Interviewer: The target is HsdS, of the EcoKI restriction-modification system: MNEQFKIADFLTTLDRKVNLLEKKLDIFKDFKKFCMEQLFAQKLRFKNANGENYPDWEKMKLSDIFVVGKAGGTPKSTEDEYYNGDIPFLSIADMTSQGKYISNTTKTITKEGLNNSSAWIVPENSLLYSIYASVGFVAINKTPMSTSQAIFGIILKNNINIEYIYYYLLDYKKYIHRLTETGTQGNLNSKIVNDIIINTPTKEEQDIIANFLTEIDNKIDKIAIELENTKEFKKGLLQQMFC

The starting design is a 65-residue minibinder: MSEEIKREIEELLKEAEKGGEPPEYVKKLLEVGEKYDLTDEGWKVFLKLAKDFFYRLFEAEEEVR

Predicted starting complex, target first:
């Protein structure tokens, strides 16, 4: 066997590893989805610290569990003095590219931009919910930021676990797409968002559900990182072979 | 946790060990189920999901070979 055969065999092994990691990633994502479906259908339940069942969940409107809920605003784009300031400005593209947690924006606005538009600063650890363009995406900001009008900022009440609502709205996306498939308006508005029904357990059960799903997400993230690292290693090896 | 559920957990672990690699994903999922003190109905649901998960992983590994 010559070196060319050994190199080709190793590349084939890397291709098999990439393929398996891609399949594992899909399988774990499906497992998360099915767990969320069973949790929010109340078929997958936990016992409390005393070994007893938690009470039945309460149906609440989203507006009943937030302190603030409103869309952002986009400062007039033709006014250069409104942009390139110190205030992060989140777009839908930024939101959909970062997953669960949002730390970065591609654009910034000035205090003048903020004050001369409907923009407002969403404090860190708030919910962000897309209502235009890419409807039904949900995330949590990790720095204070303004957002476009396509993004609804939500500051939850103290007795509400933000991670629970994140996962609830992540699962809720299936219902939004059903509405758009029946020929109704594709966008959301403040009234629709305010009126979303949240099946709301006790804070203790919210915390358990959020932690359970976060642990599954942590495993998904590890697989996604390993997949990306394997692809980058393969790409680097191929580049060295042709240089 | 009922004796039926304990037997189902043991059977799932035995099937996972036949795969040639450590069944560490299956063990990790079952540890999560034990950590969170599921109701008996919760365990029945969780084990169905875990069994489906295991068989899909096993099939994916066979297809790659």
């Amino acid at each position: 066997m010559n070196e060319q055969f050994k190199i080709a065999d190793f590349l084939t092994t890397l291709d098999r590893k990439v393929n398996l990691l891609e399949k594992k990633l899909d399988i774990f994502k499906d497992f998360k989805k099915f767990c969320m479906e069973q949790l929010f259908a109340q078929k997958l339940r936990f016992k409390n610290a005393n070994g007893e069942n938690y009470p039945d969940w309460e149906k609440m409107k989203l507006s009943d569990i937030f302190v603030v809920g409103k869309a952002g605003g986009t400062p007039k784009s033709t006014e250069d003095e409104y942009y390139n300031g110190d205030i992060p400005f989140l777009s839908i593209a930024d939101m959909t590219s970062q997953g669960k947690y949002i730390s970065n924006t591609t654009k910034t606005i000035t205090k003048e931009g903020l004050n001369n538009s409907s923009a407002w600063i969403v404090p860190e650890n708030s919910l962000l919910y897309s209502i235009y363009a890419s409807v039904g995406f949900v995330a949590i900001n990790k720095t204070p930021m303004s957002t476009s009008q396509a993004i609804f900022g939500i500051i939850l009440k103290n007795n509400i676990n933000i991670e629970y609502i994140y996962y609830y709205l992540l699962d809720y996306k299936k219902y939004i797409h059903r509405l758009t498939e029946t020929g109704t308006q594709g966008n959301l508005n403040s009234k629709i968002v305010n009126d979303i029904i949240i099946n709301t357990p006790t804070k203790e059960e919210q915390d358990i559900i959020a932690n359970f799903l976060t642990e599954i997400d942590n495993k998904i993230d590890k697989i996604a990182i390993e997949l990306e690292n394997t692809k980058e290693f393969k790409k680097g090896l191929l580049q060295q072979m042709f240089c | 946790m009922s004796e039926e559920i304990k037997r189902e957990i043991e059977e799932l672990l035995k099937e996972a060990e036949k795969g040639g690699e450590p069944p560490e994903y299956v063990k990790k999922l079952l540890e999560v189920g034990e950590k969170y003190d599921l109701t008996d109905e919760g365990w029945k649901v969780f084990l169905k999901l875990a069994k489906d998960f295991f068989y899909r992983l096993f099939e994916a590994e066979e297809e790659v070979r």

How does it sit?

Designer: All structures and binding effects here are computer predictions, with nothing measured. The binder's third helix lies along the target helix running from Arg16 to Gln38. Its second helix reaches target Phe28, Phe31, Phe212 and Glu215. The binder loop between them makes backbone hydrogen bonds with target Arg45 and Lys47.

Interviewer: What does the replacement E34D do?

Designer: Binder Glu34, in the second helix, has no steady target contact. The mutant is level with the start by the score. Aspartate makes no contact either, and the start remains the best design so far.

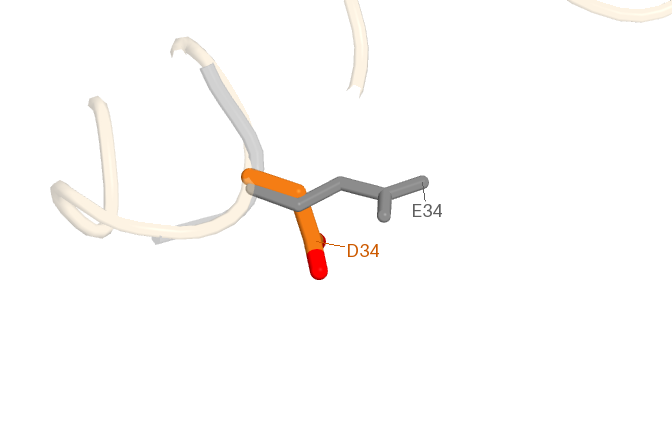
E34D, with no target residue near enough to draw; close-ups show old side chains in gray, new ones in orange and target residues in blue. Only one of the repeated predictions is pictured each time, with dashes for its possible hydrogen bonds; only those that persist from model to model count as bonds in the text.

Interviewer: And L38V+E41K?

Designer: Binder Leu38, in the loop, rests on target Leu44 and Phe46, while Glu41 grazes target Lys43. This pair is far inferior by the score, with no reliable placement on the target. Valine may be too short, or the new lysine may repel Lys43.

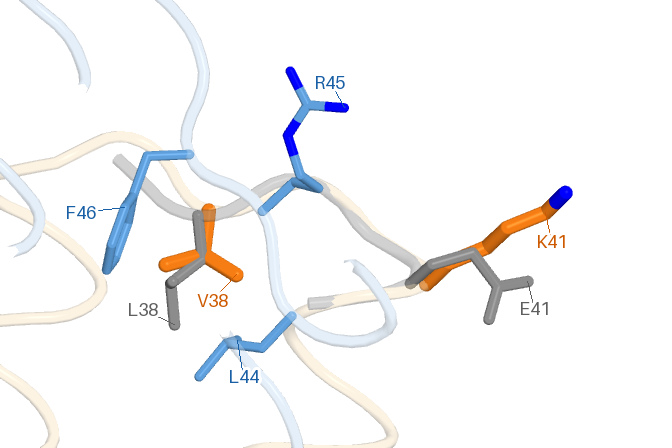
L38V+E41K beside target Leu44, Arg45 and Phe46.

Interviewer: What about A60H?

Designer: Binder Ala60, late in the third helix, sits against target Lys23. By the score, the mutant is far inferior. Histidine touches target Leu20 and Lys23, but binder Glu61 loses Leu20, Val64 loses Arg16 and Leu38 loses Leu44. The bulky ring probably wedges the helices apart.

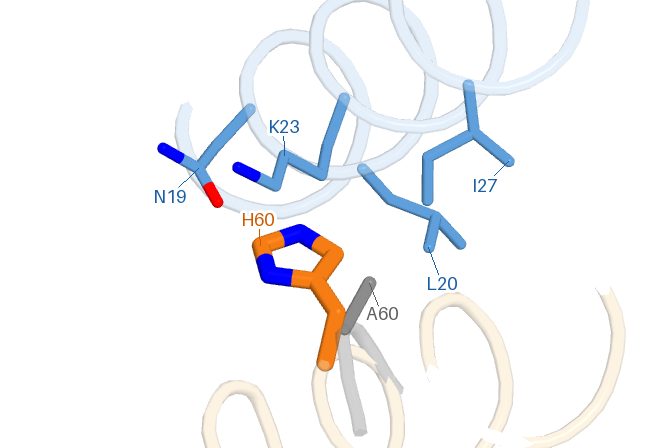
A60H with target Asn19, Leu20, Lys23 and Ile27.

Interviewer: How does V32A fare?

Designer: Binder Val32, in the second helix, leans on target Phe212. The score is about unchanged, and the replacement is not kept. Alanine loses that contact and a few others lapse, so this valine appears dispensable.

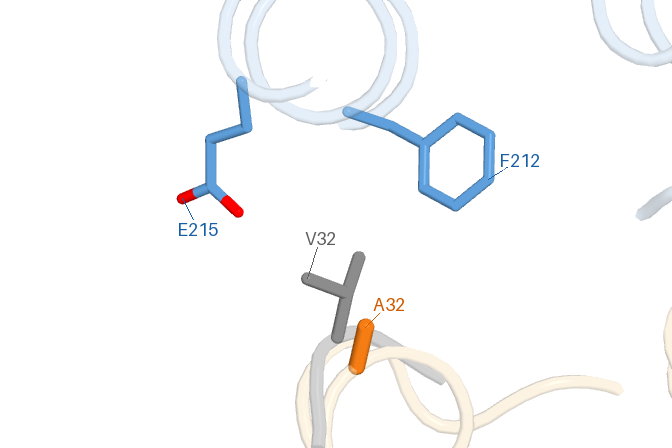
V32A near target Phe212 and Glu215.

Interviewer: Take L57F+A60S+E63Q+V64I.

Designer: All lie in the binder's third helix. Leu57 touches target Lys24 and Ile27, Ala60 and Glu63 meet Lys23, the latter through a salt bridge, and Val64 covers Arg16, Asn19 and Leu20. The combination is far inferior by the score. Its placement is uncertain; crowding and the missing charge are both plausible causes.

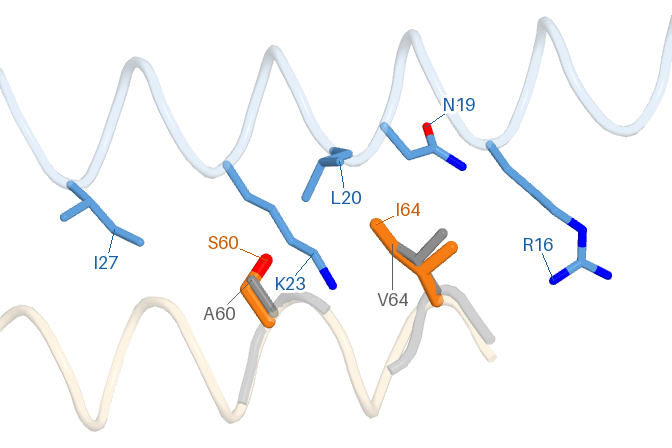
V64I and A60S with target Arg16, Asn19, Leu20, Lys23 and Ile27.

Interviewer: And L57I+E63P?

Designer: Again these replace the binder leucine on target Lys24 and Ile27 and the glutamate paired with Lys23. The score marks the mutant as far inferior, and no dependable complex emerges. Proline removes the charge and disrupts helices, though isoleucine could contribute.

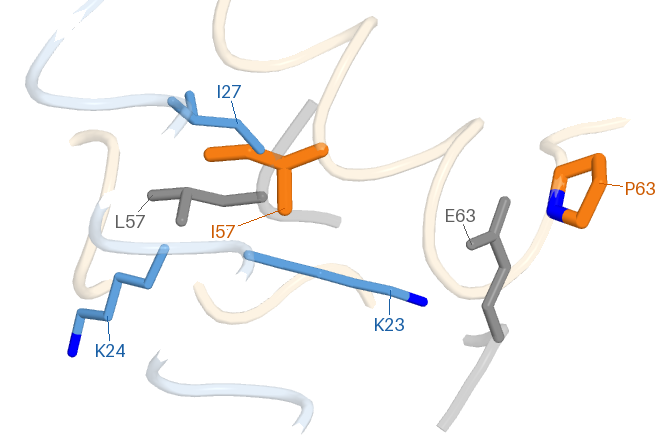
L57I+E63P beside target Lys23, Lys24 and Ile27.

Interviewer: What happens with G42A?

Designer: Binder Gly42, early in the third helix, just brushes target Lys43, Leu44 and Arg45. Adding one methyl group makes the design far inferior by the score, with no trustworthy pose. Presumably the target loop passes too close to allow a side chain.

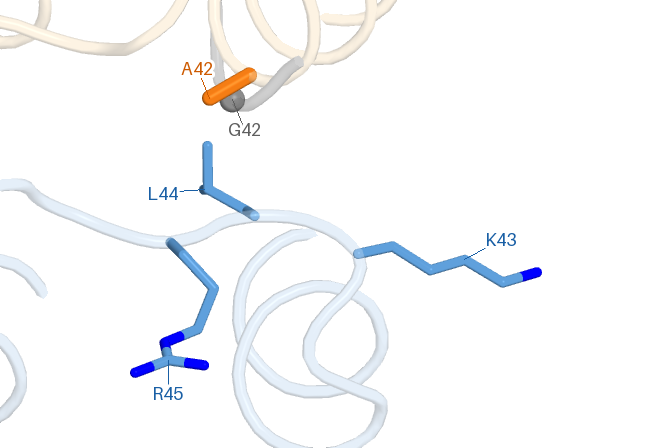
G42A against target Lys43, Leu44 and Arg45.

Interviewer: How about L38K+F58K?

Designer: Binder Leu38 lies on target Leu44 and Phe46, while Phe58, in the third helix, has no lasting target contact. This mutant is inferior by the score. Neither lysine engages the target, and the binder shifts, breaking its Lys35 salt bridge to target Glu215. A charge probably suits that hydrophobic patch poorly, but F58K may matter too.

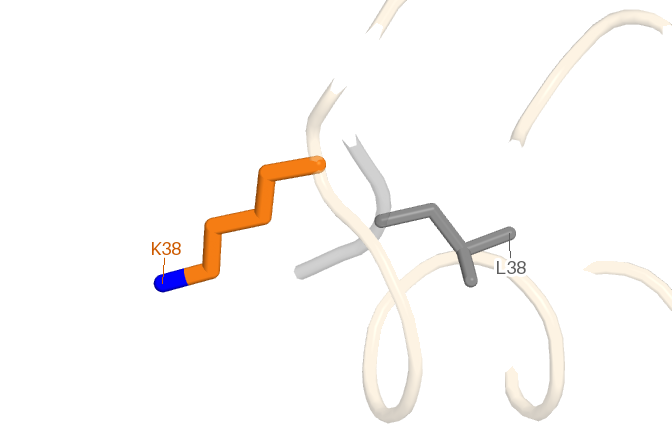
L38K with the old binder overlaid on the new pose, and no target residue close enough to draw.

Interviewer: And G42R+L57I?

Designer: The binder's glycine skims the target loop, and its leucine meets target Lys24 and Ile27. The result is far inferior by the score and cannot be placed with confidence. If alanine crowds position 42, arginine should too, so the isoleucine's share is unknown.

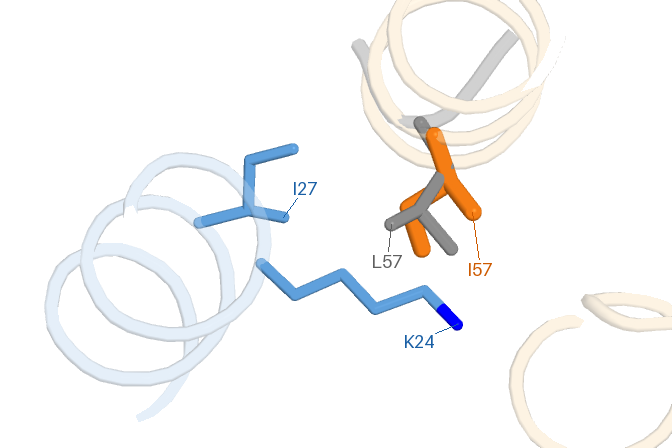
L57I next to target Lys24 and Ile27.

Interviewer: What of E21F+Y36N+E41S+V64F?

Designer: Binder Tyr36, in the loop, contacts target Phe46, Ile208, Asn211, Phe212 and Glu215, hydrogen-bonding to Glu215 and the Asn211 backbone. Binder Glu21 and Glu41 graze target Lys24 and Lys43 respectively, and Val64 lies over Arg16, Asn19 and Leu20. By the score, this set is far inferior.

Asn36 retains only target Phe46 and Ile208, without either hydrogen bond. Binder Phe21 touches nothing steadily, Ser41 still grazes Lys43, and Phe64 meets Arg16 and Leu20. Losing the tyrosine is a likely cause, though it is not isolated.

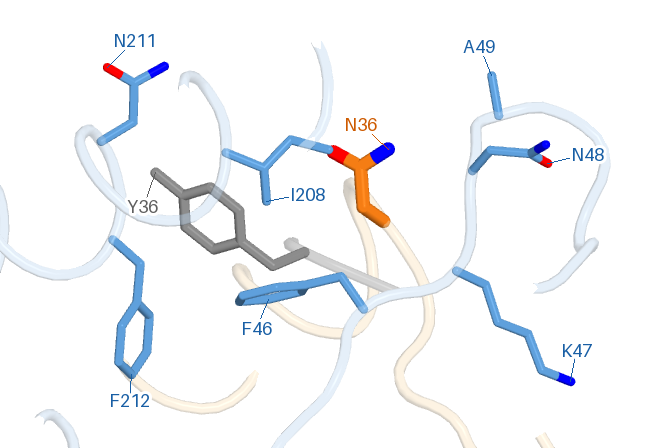
Y36N among target Phe46, Lys47, Asn48, Ala49, Ile208, Asn211 and Phe212.

Interviewer: What does L38M do?

Designer: It replaces the binder leucine resting on target Leu44 and Phe46. The mutant is superior by the score and becomes the best design so far. Methionine keeps both contacts and adds target Phe212. Its long, flexible, uncharged side chain seems to fill the hydrophobic patch more completely.

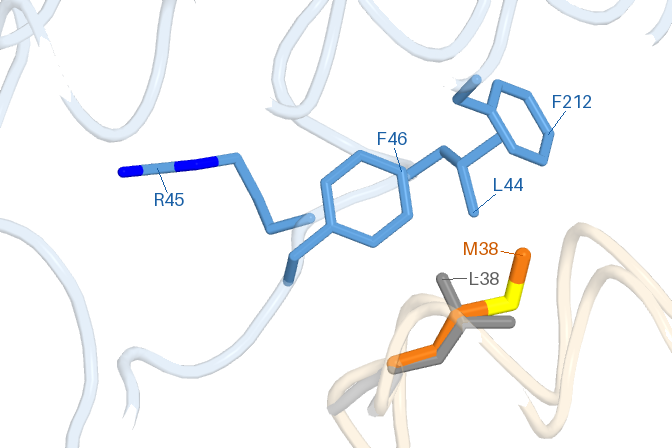
L38M with target Leu44, Arg45, Phe46 and Phe212.

Interviewer: From there, A60Q+V64T?

Designer: Binder Ala60 touches target Lys23, and Val64 now touches Arg16, Leu20 and Lys23. Against the L38M design, the pair is far inferior by the score. Gln60 still meets Lys23, but Thr64 hardly reaches Leu20, and binder Glu63 loses its salt bridge. Extra bulk at 60 and polarity at 64 may both loosen this end.

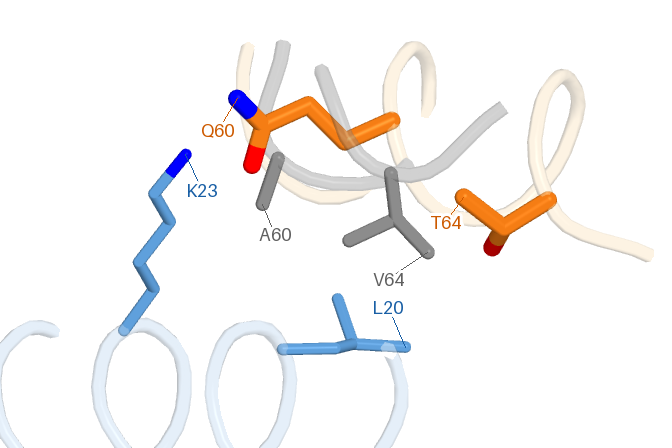
A60Q+V64T near target Leu20 and Lys23, with the old binder overlaid on the new pose.

Interviewer: And L29A+Y36V+E41K+E63L?

Designer: Binder Leu29 rests on target Phe31, Tyr36 spans the site from Phe46 to Glu215, Glu41 skims Lys43, and Glu63 pairs with Lys23. The mutant comes out far inferior by the score, without a credible pose. It likely gives up too much packing and charge pairing at once.

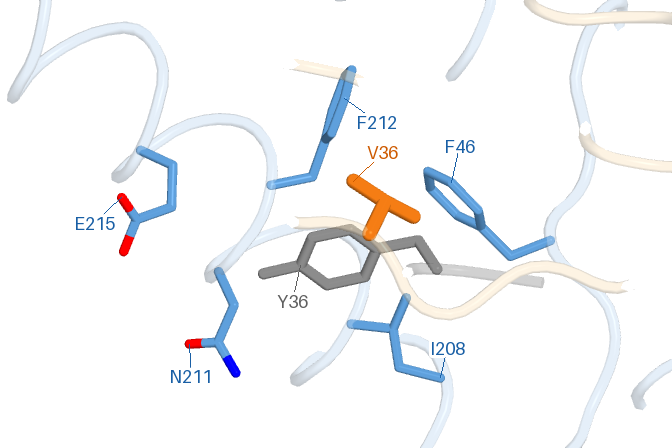
Y36V amid target Phe46, Ile208, Asn211, Phe212 and Glu215.

Interviewer: What about M38P+F46P?

Designer: Binder Met38 contacts target Leu44, Phe46 and Phe212. The binder's own Phe46, in the third helix, contacts target Phe31 and Phe212. These prolines are far inferior by the score, leaving the placement unresolved. They remove two large hydrophobic side chains and probably distort the backbone.

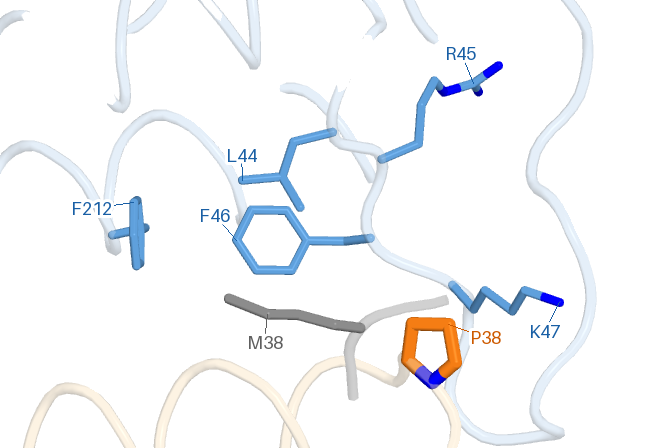
M38P beside target Leu44, Arg45, Phe46, Lys47 and Phe212.

Interviewer: How does Y36L+M38I+R56P+A60M fare?

Designer: Binder Tyr36 and Met38 share target Phe46 and Phe212. Binder Arg56 lies on target Ile27 and forms a salt bridge with Asp30, while Ala60 faces Lys23. The score rates this mutant far inferior, and no convincing complex forms. A proline within the helix is one suspect, as are the reshaped loop side chains and the bulk at 60.

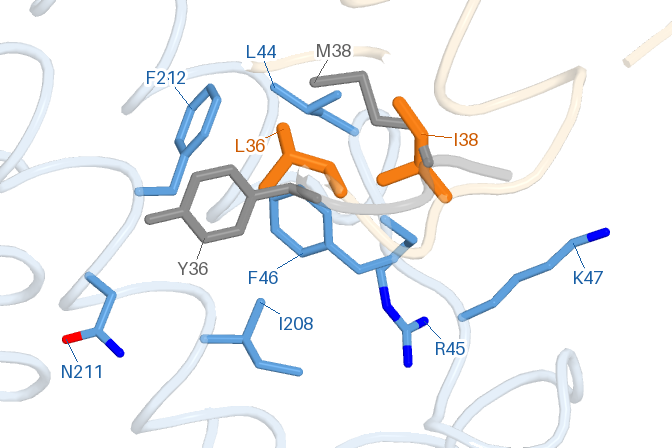
Y36L+M38I overlaid on the earlier design's pose, with target Leu44, Arg45, Phe46, Lys47, Ile208, Asn211 and Phe212.

Interviewer: And E24I+K28F?

Designer: Binder Glu24 and Lys28, in the second helix, have no steady target contacts. Together the replacements are superior by the score, and both join L38M in the best design so far. Ile24 stays off the target, but the new phenylalanine meets target Phe28 and Lys219. Binder Phe46 gains target Cys35, while Leu57 loses Ile27. The ring plausibly extends the hydrophobic interface, although neither replacement appears alone.

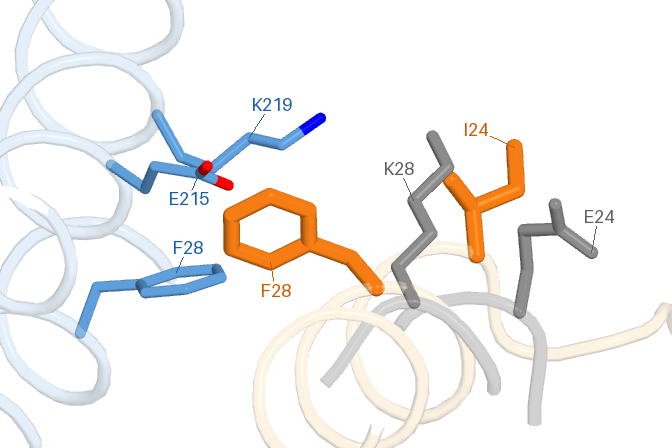
E24I+K28F near target Phe28, Glu215 and Lys219.

Interviewer: What happens with E34K+V45I+A50I+L57M?

Designer: Binder Glu34 is away from the target. In the third helix, Val45 touches target Gln38 and Lys43, Ala50 barely reaches Phe31, and Leu57 now touches only Lys24. By the score the mutant is superior, so all four are carried forward.

Lys34 makes no steady contact, and Ile45 keeps valine's partners. Ile50 settles on target Phe31, and Met57 spans Lys24, Ile27 and Phe28. Fuller hydrophobic packing probably helps, but no single replacement can take the credit.

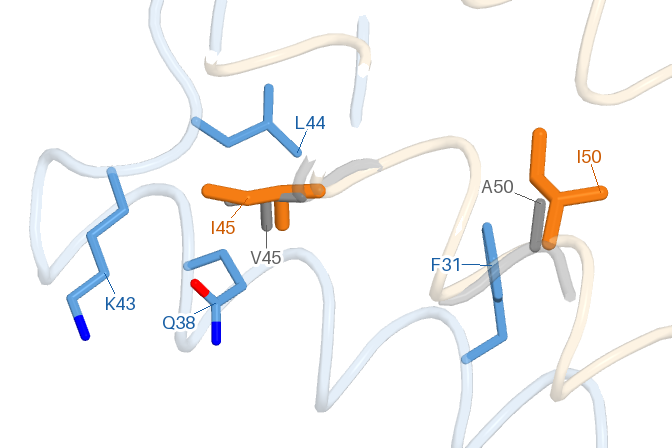
V45I and A50I with target Phe31, Gln38, Lys43 and Leu44.

Interviewer: And T39V+I45L+F53W+M57E?

Designer: Binder Thr39 makes a backbone hydrogen bond with target Arg45 and touches Phe46 and Lys47. Binder Ile45 meets target Gln38 and Lys43, Phe53 covers Ile27, Phe28 and Phe31, and Met57 covers Lys24, Ile27 and Phe28. This one is far inferior by the score and has no reliable pose. Tryptophan may overfill its site, and glutamate puts charge against hydrophobic residues. The previous design stands.

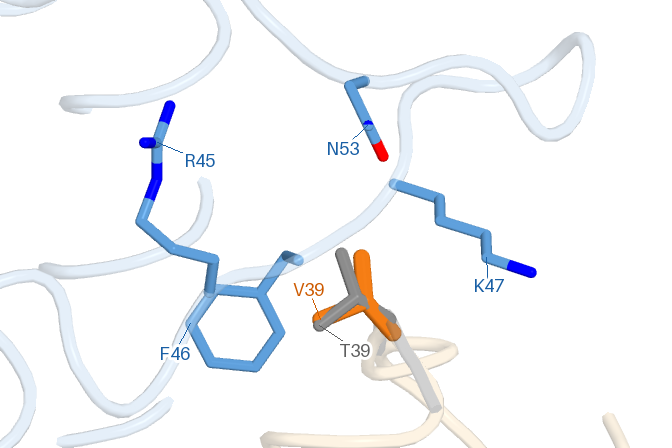
T39V beside target Arg45, Phe46, Lys47 and Asn53.

Interviewer: Which design is best overall?

Designer: The one carrying E24I+K28F+E34K+L38M+V45I+A50I+L57M. It is far superior to the start by the score, with a confidently predicted interface.

Its sequence is: MSEEIKREIEELLKEAEKGGEPPIYVKFLLEVGKKYDMTDEGWKIFLKLIKDFFYRMFEAEEEVR

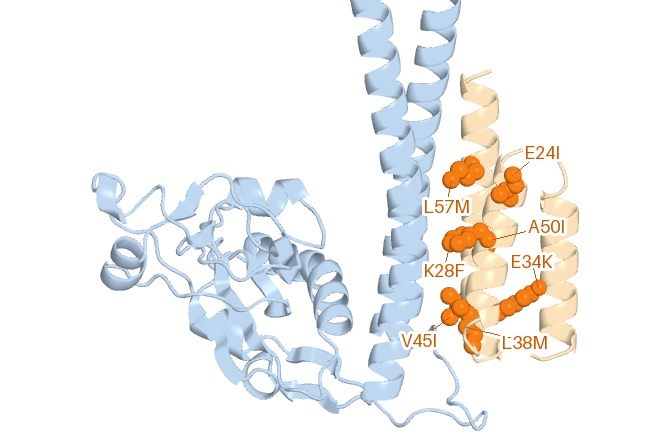
The final complex, with the target pale blue, the binder pale orange and side chains that differ from the start as orange spheres.

Interviewer: So what does this target want from a binder?

Designer: The predictions favor broad hydrophobic coverage of target Ile27, Phe28 and Phe31, supplied by binder Leu29, Phe46, Leu49, Ile50, Phe53 and Met57. In the loop, they favor flexible Met38 against target Leu44, Phe46 and Phe212, aromatic Tyr36 hydrogen-bonded to Glu215, and backbone pairing through Asp37 and Thr39. At the edges, the best design has a ring at 28 against target Lys219, and salt bridges from binder Lys35, Arg56 and Glu63 to target Glu215, Asp30 and Lys23 respectively.

They disfavor anything larger than glycine at binder position 42, and bulk in place of Ala60. On less direct evidence, from combined replacements, avoid helix prolines, charge at 38 or 57, and smaller side chains at 36.